# Reading an antibody interface on a DUF2793 protein

The target was a DUF2793 domain-containing protein from the Rhizobium/Agrobacterium group. Its binding site consisted mostly of loops, including a histidine followed by a proline-rich stretch, and a patch of acidic residues.

Target sequence: MAFSGLHVVCAYAGASFMRDREQTVLGKVQWSESPATGVTTTNHAPPPLDETTGQPVFRIRTSSDAWVSVGPEPNATSGTRFLVPANIDFDIYVEAGDKLQWIST

The binder was an antibody Fv, numbered here sequentially along each chain.

Starting design: VH: QVQLVQSGAEVKKPGASVKVSCKASGYTFTNSYIHWVRQAPGQGLEWMGYIYPEGSVPKYNEKFKGKATMTSDTSASTAYMELSSLRSDDTAVYYCARSSVSSFTPDYWGQGTTVTVSS VL: DIVMTQSPSTLSASVGDRVTITCKASQSVYSYRAWYQQKPGKAPKLLISDTTKLQSGVPSRFSGSGSGTEFTLTISSLQPDDFATYFCQQDYRGLLTFGQGTKLEIK

Structure prediction before any mutation:
Amino acid sequence: MAFSGLHVVCAYAGASFMRDREQTVLGKVQWSESPATGVTTTNHAPPPLDETTGQPVFRIRTSSDAWVSVGPEPNATSGTRFLVPANIDFDIYVEAGDKLQWIST
Amino acid sequence: QVQLVQSGAEVKKPGASVKVSCKASGYTFTNSYIHWVRQAPGQGLEWMGYIYPEGSVPKYNEKFKGKATMTSDTSASTAYMELSSLRSDDTAVYYCARSSVSSFTPDYWGQGTTVTVSS
Amino acid sequence: DIVMTQSPSTLSASVGDRVTITCKASQSVYSYRAWYQQKPGKAPKLLISDTTKLQSGVPSRFSGSGSGTEFTLTISSLQPDDFATYFCQQDYRGLLTFGQGTKLEIK
């Protein structure tokens, strides 16, 4: 069964003292969601664990290139957005309350 | 149906501590936030913070850091708030309220717990 | 740090009146605004969320509107049950603040 659409995982990034690693390590996965195109996620990003560590991250994966919008009221059709290439893990730091919306390119 | 039931009224002396409980039912406890809001006699509502039970991650209003400690027990669907080093101006009704993961807006409230601090 | 300024502090009105309570935020909070009703000795009750969304079981005479930093609660025809204190609230990014309240009294 083939992955189709967009999948987003919300988790905490590894502690800042681990920044010299070659890639982001996700810890304390909070939720995951596969919203339909044009639909805003139901879940939102939680707050950071503290001032210096535990920043929340969205890990985004799509089956095709997608326009993605992240924010308090995301709008992938007409709002501020970025391109997420197909079939890669795309990580973005997020703020408390951020949600995600996407459309196909 | 969503219900939040708080522990009973408390009378304390200055310097003591108190722990208020908030037992939730009728929804998925870990898919929501539990807020704590206080209301001093004759005053408005003051948000103290929330806890996100899924990650056991509290967020405090800066005014209450060091005064309030928020925790949860997901197996009991219960949130707790502990107030330390009580003073007479901590006398208030303390509410718990929940919000869903799609909103930070408290939609269901507990009945309130009156904490009275007198010497 | 977002301050919610509510007006008026006290409002006297009669049954059947249309009343409007205004709230001003110190900065934009997008649509993350709510209105609560509180009667003495009771917990607050959510009336309106997301600026305009009427909560289940709340009479349709209650409505919310607004944009930018100003928003309002309107009661189109006051009923005896509506005499209470009303609070506005914002919850942008999970940091909540309430207005100081408006006491709606019978004239």

Structures and outcomes alike, including whether a substitution helped, hurt or left binding alone, were computed rather than measured. Each variant was built from and compared with the working design, meaning the best so far.

## CDR-H3 and its neighboring loops

Heavy-chain F104E + light-chain Y32R underperformed the starting design in silico. Heavy-chain Phe104 had rested against target His44, while light-chain Tyr32 lay on target Pro72 and hydrogen-bonded to its backbone. With both rings exchanged for charged groups, the antibody could not be placed reliably, so lost packing is only a plausible explanation.

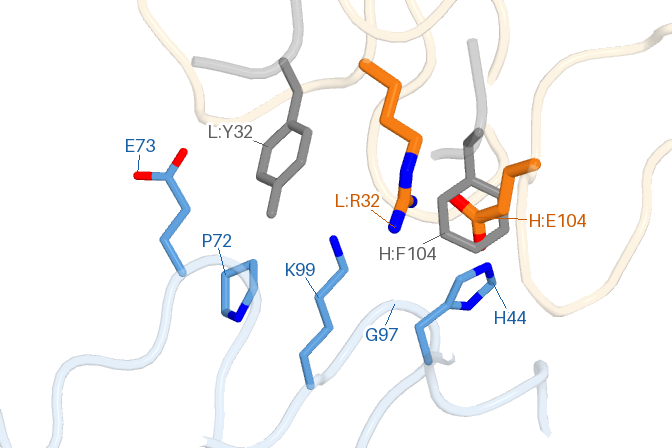
Heavy-chain F104E + light-chain Y32R near target His44 and Pro72, with old side chains gray, new ones orange and target residues blue. These views use one predicted model apiece and draw its polar contacts as dashes; only those that persist from model to model count as bonds in the text.

Heavy-chain G55A + V101N was far superior by the score and became the working design. Gly55 had only grazed target Lys28, whereas Ala55 packed against target Tyr12. Asn101 kept valine's backbone hydrogen bond to target His44, added a backbone-to-backbone one, and bonded to target Asn43 through its side chain. Both the extra methyl and the polar amide could have helped.

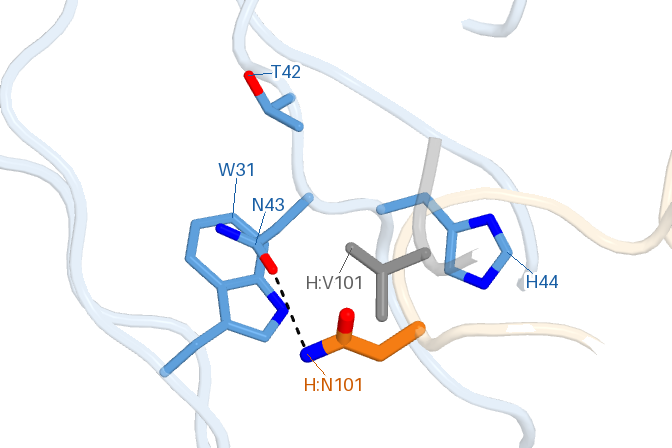
Heavy-chain V101N beside target Asn43 and His44.

Heavy-chain F104D + light-chain R93Y was predicted to be severely damaging. Phe104 had covered target His44, Ala96 and Gly97. Arg93 had formed salt bridges with target Glu95 and Asp98 and a hydrogen bond to the Ala96 backbone. No trustworthy pose emerged, but removing a positive charge and adding a negative one probably suited this acidic surface poorly.

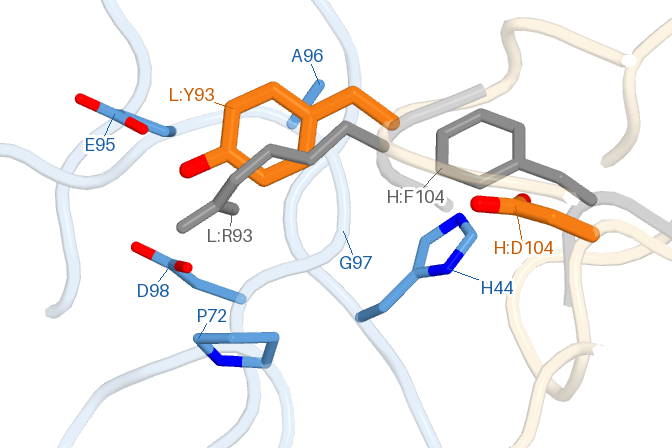
Light-chain R93Y + heavy-chain F104D laid onto the earlier pose, near target His44, Glu95 and Asp98.

## CDR-H2 and the proline-rich stretch

Heavy-chain Y50L + V57L was predicted to be tolerated, ranking about level, and was not kept. Tyr50 had leaned on target Pro47, and Val57 on target Pro48 and Leu49. Leu50 found no steady partner and Leu57 merely brushed Leu49, suggesting that the original contacts contributed little.

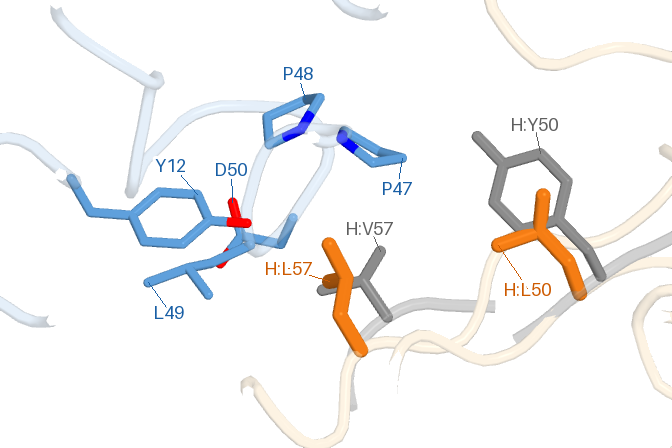
Heavy-chain Y50L + V57L along target Pro47, Pro48 and Leu49.

Heavy-chain Y52V + V57T underperformed badly in silico. Tyr52 had hydrogen-bonded to target Gln30 and packed against Pro46 and Pro47, but valine scarcely reached Pro47. Thr57 still met target Leu49, though not Pro48. Heavy-chain Tyr33 also lost its packing on target His44, and heavy-chain Ser102 its backbone bond to target Lys99. Aromatic rings sit well on prolines, and position 57 had just accepted another change, so losing Tyr52 was the likelier cause.

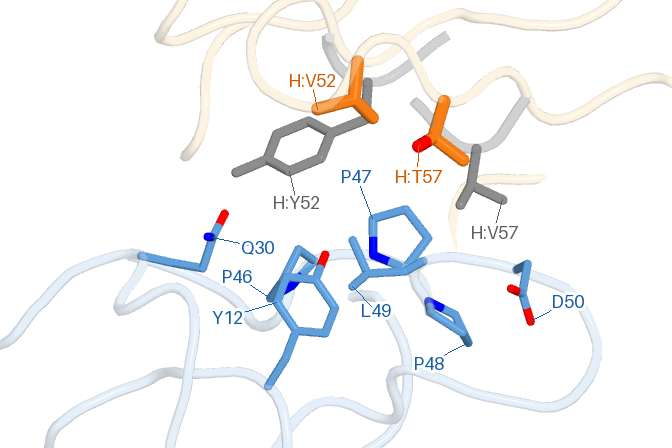
Heavy-chain Y52V + V57T with target Gln30, Pro46, Pro47 and Leu49.

## Around target His44

Heavy-chain N101L + light-chain S31D was far inferior by the score. Leu101 preserved the backbone bonds to target His44 but had no polar group for Asn43. Asp31 kept a backbone bond to target Glu73, yet replaced serine's side-chain hydrogen bond with a like charge close to that glutamate. Heavy-chain Tyr52 also slipped off target Pro47. Either substitution could explain the decline.

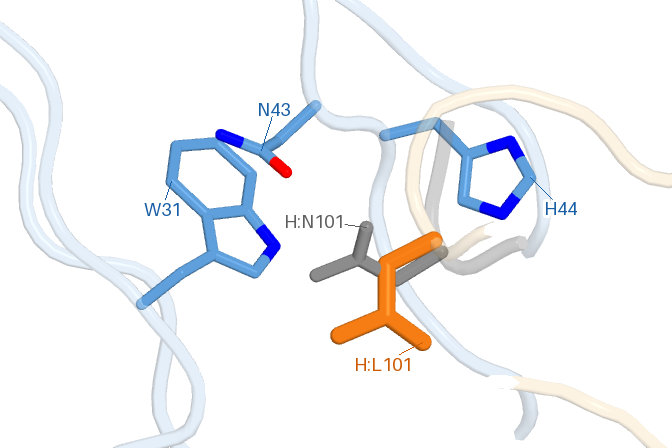
Heavy-chain N101L near target Trp31, Asn43 and His44.

For heavy-chain N101V + light-chain R93L, the prediction was again highly damaging. The complex could not be modelled with confidence. Chemically, neither hydrocarbon side chain could reproduce what it replaced: Asn101's hydrogen bond to target Asn43, or Arg93's salt bridges to target Glu95 and Asp98.

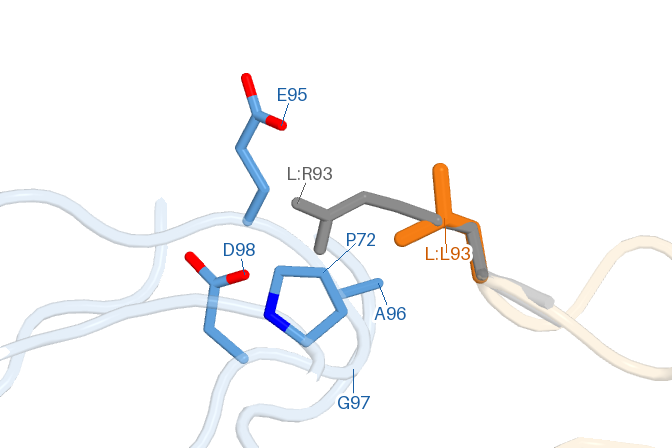
Light-chain R93L facing target Glu95, Ala96 and Asp98.

Heavy-chain Y52W + F104Y underperformed by a wide margin in silico. Trp52 spread over target Tyr12, Gln30, Pro46 and Pro47 but lacked tyrosine's hydrogen bond to Gln30. Tyr104 retained target His44 and Ala96 while losing Gly97. Heavy-chain Tyr50 also lost its packing on target Pro47, and heavy-chain Ser102 its bond to target Lys99. At least one of these sites apparently needed a particular ring shape, beyond simply being aromatic.

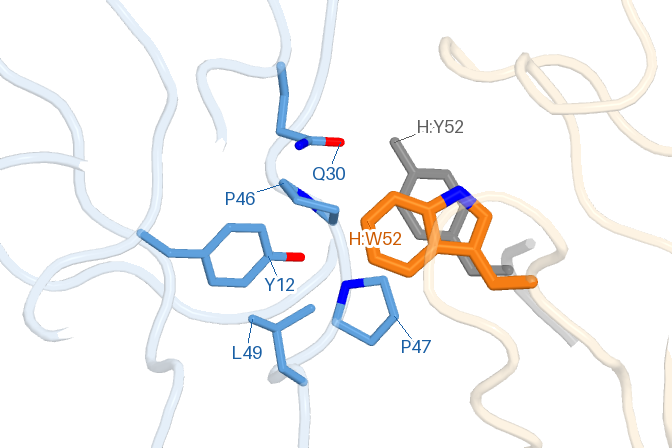
Heavy-chain Y52W among target Tyr12, Gln30, Pro46 and Pro47.

## CDR-L1 and target Pro72 and Glu73

Heavy-chain S100T + light-chain Y30S outperformed the working design in silico and replaced it. Thr100, like serine, only skimmed target His44. Tyr30 had packed against target Pro72 and Glu73, whereas Ser30 hardly reached Glu73. Light-chain Tyr32 and Arg93 picked up packing on Glu73 and Pro72, respectively, while light-chain Tyr92 left Pro72 and heavy-chain Tyr50 left target Pro47. This reshuffling does not clearly explain the gain.

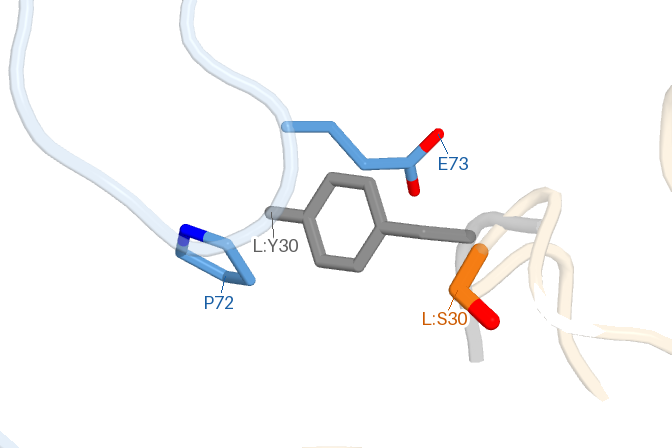
Light-chain Y30S beside target Pro72 and Glu73.

Heavy-chain A55G + light-chain S30K was inferior by the score. Ala55, which by now rested on target Leu49, gave way to a glycine that made only glancing contact. Lys30 packed against target Glu73 without forming a salt bridge. The missing methyl may have mattered, but several surrounding contacts also came and went, leaving the cause uncertain.

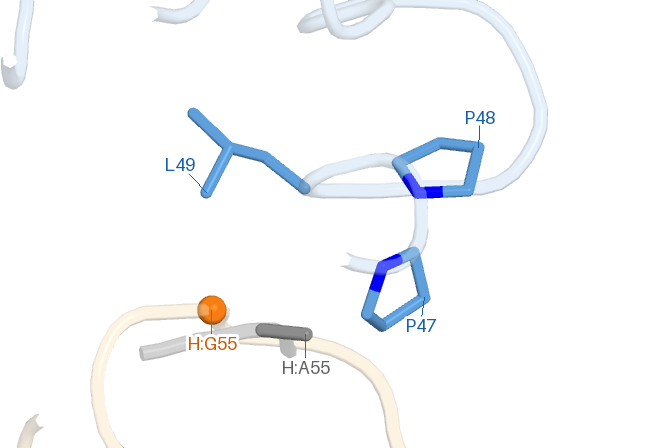
Heavy-chain A55G near target Pro47, Pro48 and Leu49.

Heavy-chain S103I + light-chain Y32N was predicted to be strongly damaging. Ile103 remained peripheral, as serine had been. Asn32 abandoned target Pro72 and Glu73, instead touching His44 and hydrogen-bonding to Lys99 and the Gly97 backbone. The pose shifted, and despite new contacts elsewhere, heavy-chain Tyr33 and Tyr52 lost their hydrogen bonds to target His44 and Gln30. Tyr32 may therefore have helped set the antibody's orientation.

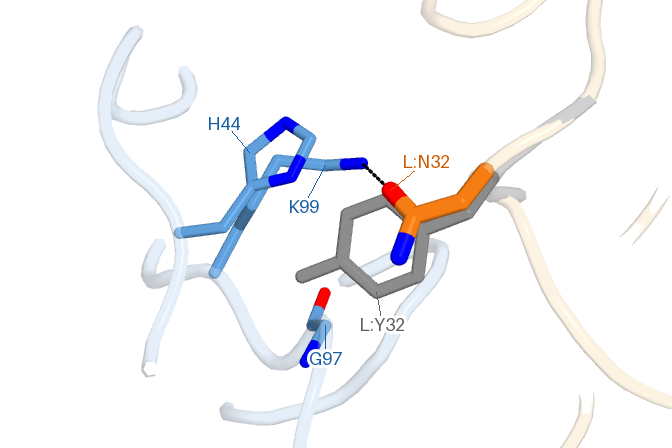
Light-chain Y32N near target His44, Gly97 and Lys99, with the old binder laid onto the new pose.

## CDR-L3 and the heavy-chain loop tips

Heavy-chain A55N + light-chain R93K underperformed in silico. Asn55 stayed against target Leu49 and added a hydrogen bond to the Pro48 backbone. Lys93, although still positive, held none of arginine's contacts steadily. Charge alone seemed insufficient, perhaps because arginine's broad guanidinium group can engage several acceptors at once. Elsewhere, heavy-chain Tyr52 lost its bond to target Gln30, while heavy-chain Asn101 regained one to target Asn43 that had lapsed in the working design.

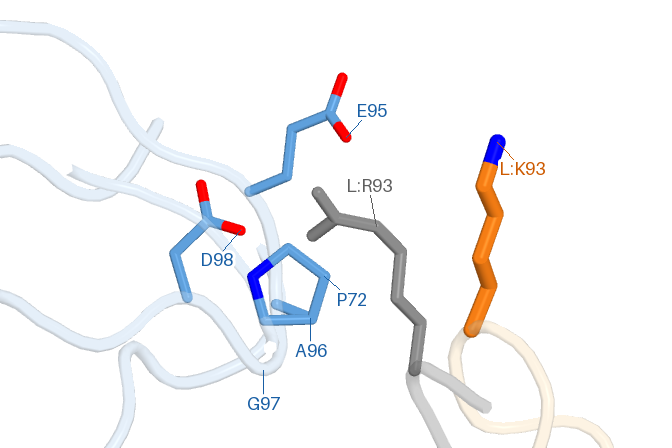
Light-chain R93K with target Pro72, Glu95, Ala96 and Asp98.

Heavy-chain A55G + S102K came out about even by the score and was not carried forward. Gly55 again loosened the contact with target Leu49. Ser102 had packed against target Thr42 and made a backbone bond to Lys99, while lysine only brushed these and nearby residues. The contacts do not explain why the losses were tolerated, and the result cautions against blaming Gly55 alone for the earlier decline.

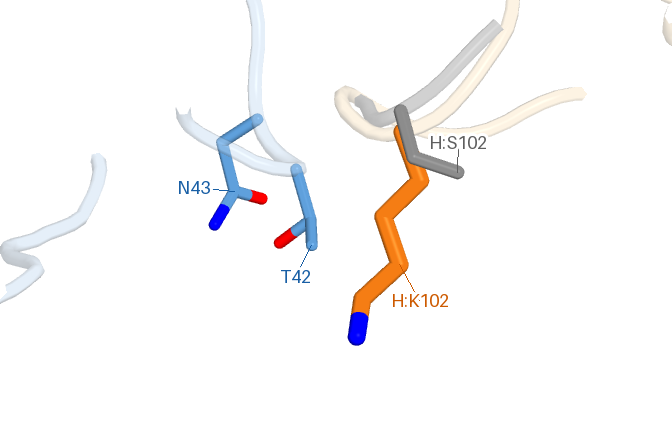
Heavy-chain S102K beside target Thr42 and Asn43.

Heavy-chain S103Y + light-chain R93Y proved far inferior by the score. Position 103 stayed at the fringe of target His44 with either side chain. Tyr93 kept the packing on target Pro72 but lost the salt bridges to Glu95 and Asp98 and the bond to Ala96. That missing polar network was the most likely cause.

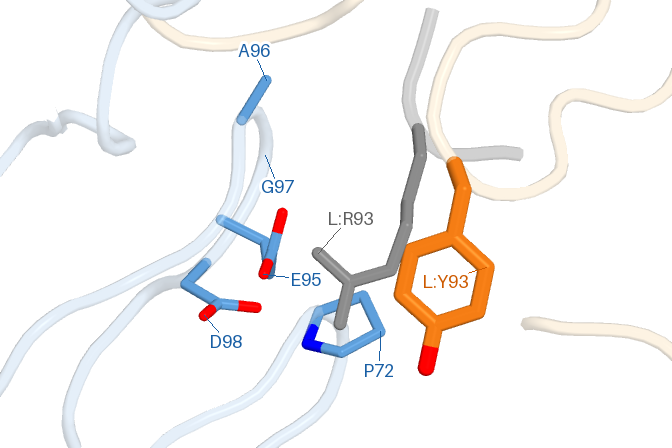
Light-chain R93Y opposite target Pro72, Glu95 and Asp98.

Heavy-chain A55L + N101S was predicted to be advantageous and became the working design. Leu55 extended alanine's contact with target Leu49 to Tyr12 and Lys28. Ser101 preserved the backbone bonds to target His44 and restored the hydrogen bond to Asn43. Among other gains, heavy-chain Lys65 formed a salt bridge with target Glu51. Fuller nonpolar packing and a well-placed hydroxyl may both have contributed.

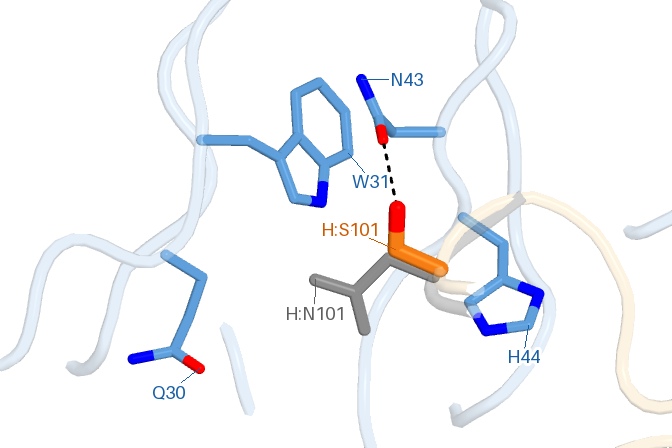
Heavy-chain N101S near target Gln30, Trp31, Asn43 and His44.

## The whole interface

That last variant was the best overall, far superior to the start by the score. It carried heavy-chain G55L + S100T + V101S and light-chain Y30S.

Final design: VH: QVQLVQSGAEVKKPGASVKVSCKASGYTFTNSYIHWVRQAPGQGLEWMGYIYPELSVPKYNEKFKGKATMTSDTSASTAYMELSSLRSDDTAVYYCARSTSSSFTPDYWGQGTTVTVSS VL: DIVMTQSPSTLSASVGDRVTITCKASQSVSSYRAWYQQKPGKAPKLLISDTTKLQSGVPSRFSGSGSGTEFTLTISSLQPDDFATYFCQQDYRGLLTFGQGTKLEIK

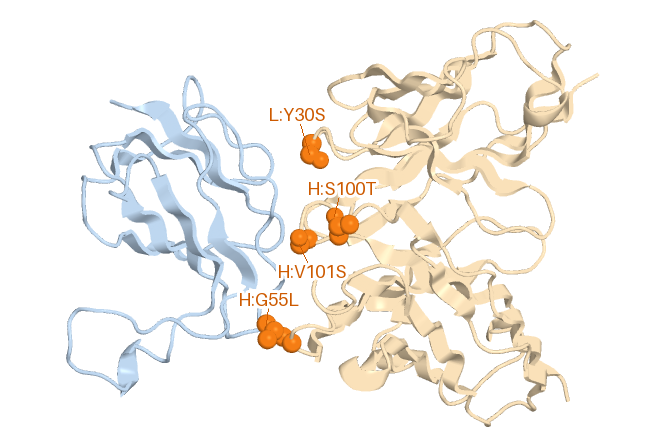
The final complex, with the target pale blue, the binder pale orange and side chains that differ from the start as orange spheres.

Because substitutions came in pairs, the preferences at single positions remain inferences. The predictions favor arginine at light-chain 93, bridging target Glu95 and Asp98, together with specific rings: heavy-chain Tyr52 on target Gln30, Pro46 and Pro47, heavy-chain Phe104 over target His44, Ala96 and Gly97, and light-chain Tyr32 on target Pro72. They also favor a small polar residue at heavy-chain 101, able to bond to target Asn43 while its backbone pairs with His44, and a nonpolar one such as leucine at heavy-chain 55.

Heavy-chain 50, 57 and 102 appeared more forgiving, and light-chain 30 did not need a ring. The predictions argue against replacing light-chain Arg93, even with lysine, resizing the key aromatics, putting a hydrophobic side chain at heavy-chain 101, or bringing negative charge up to the target's acidic loops.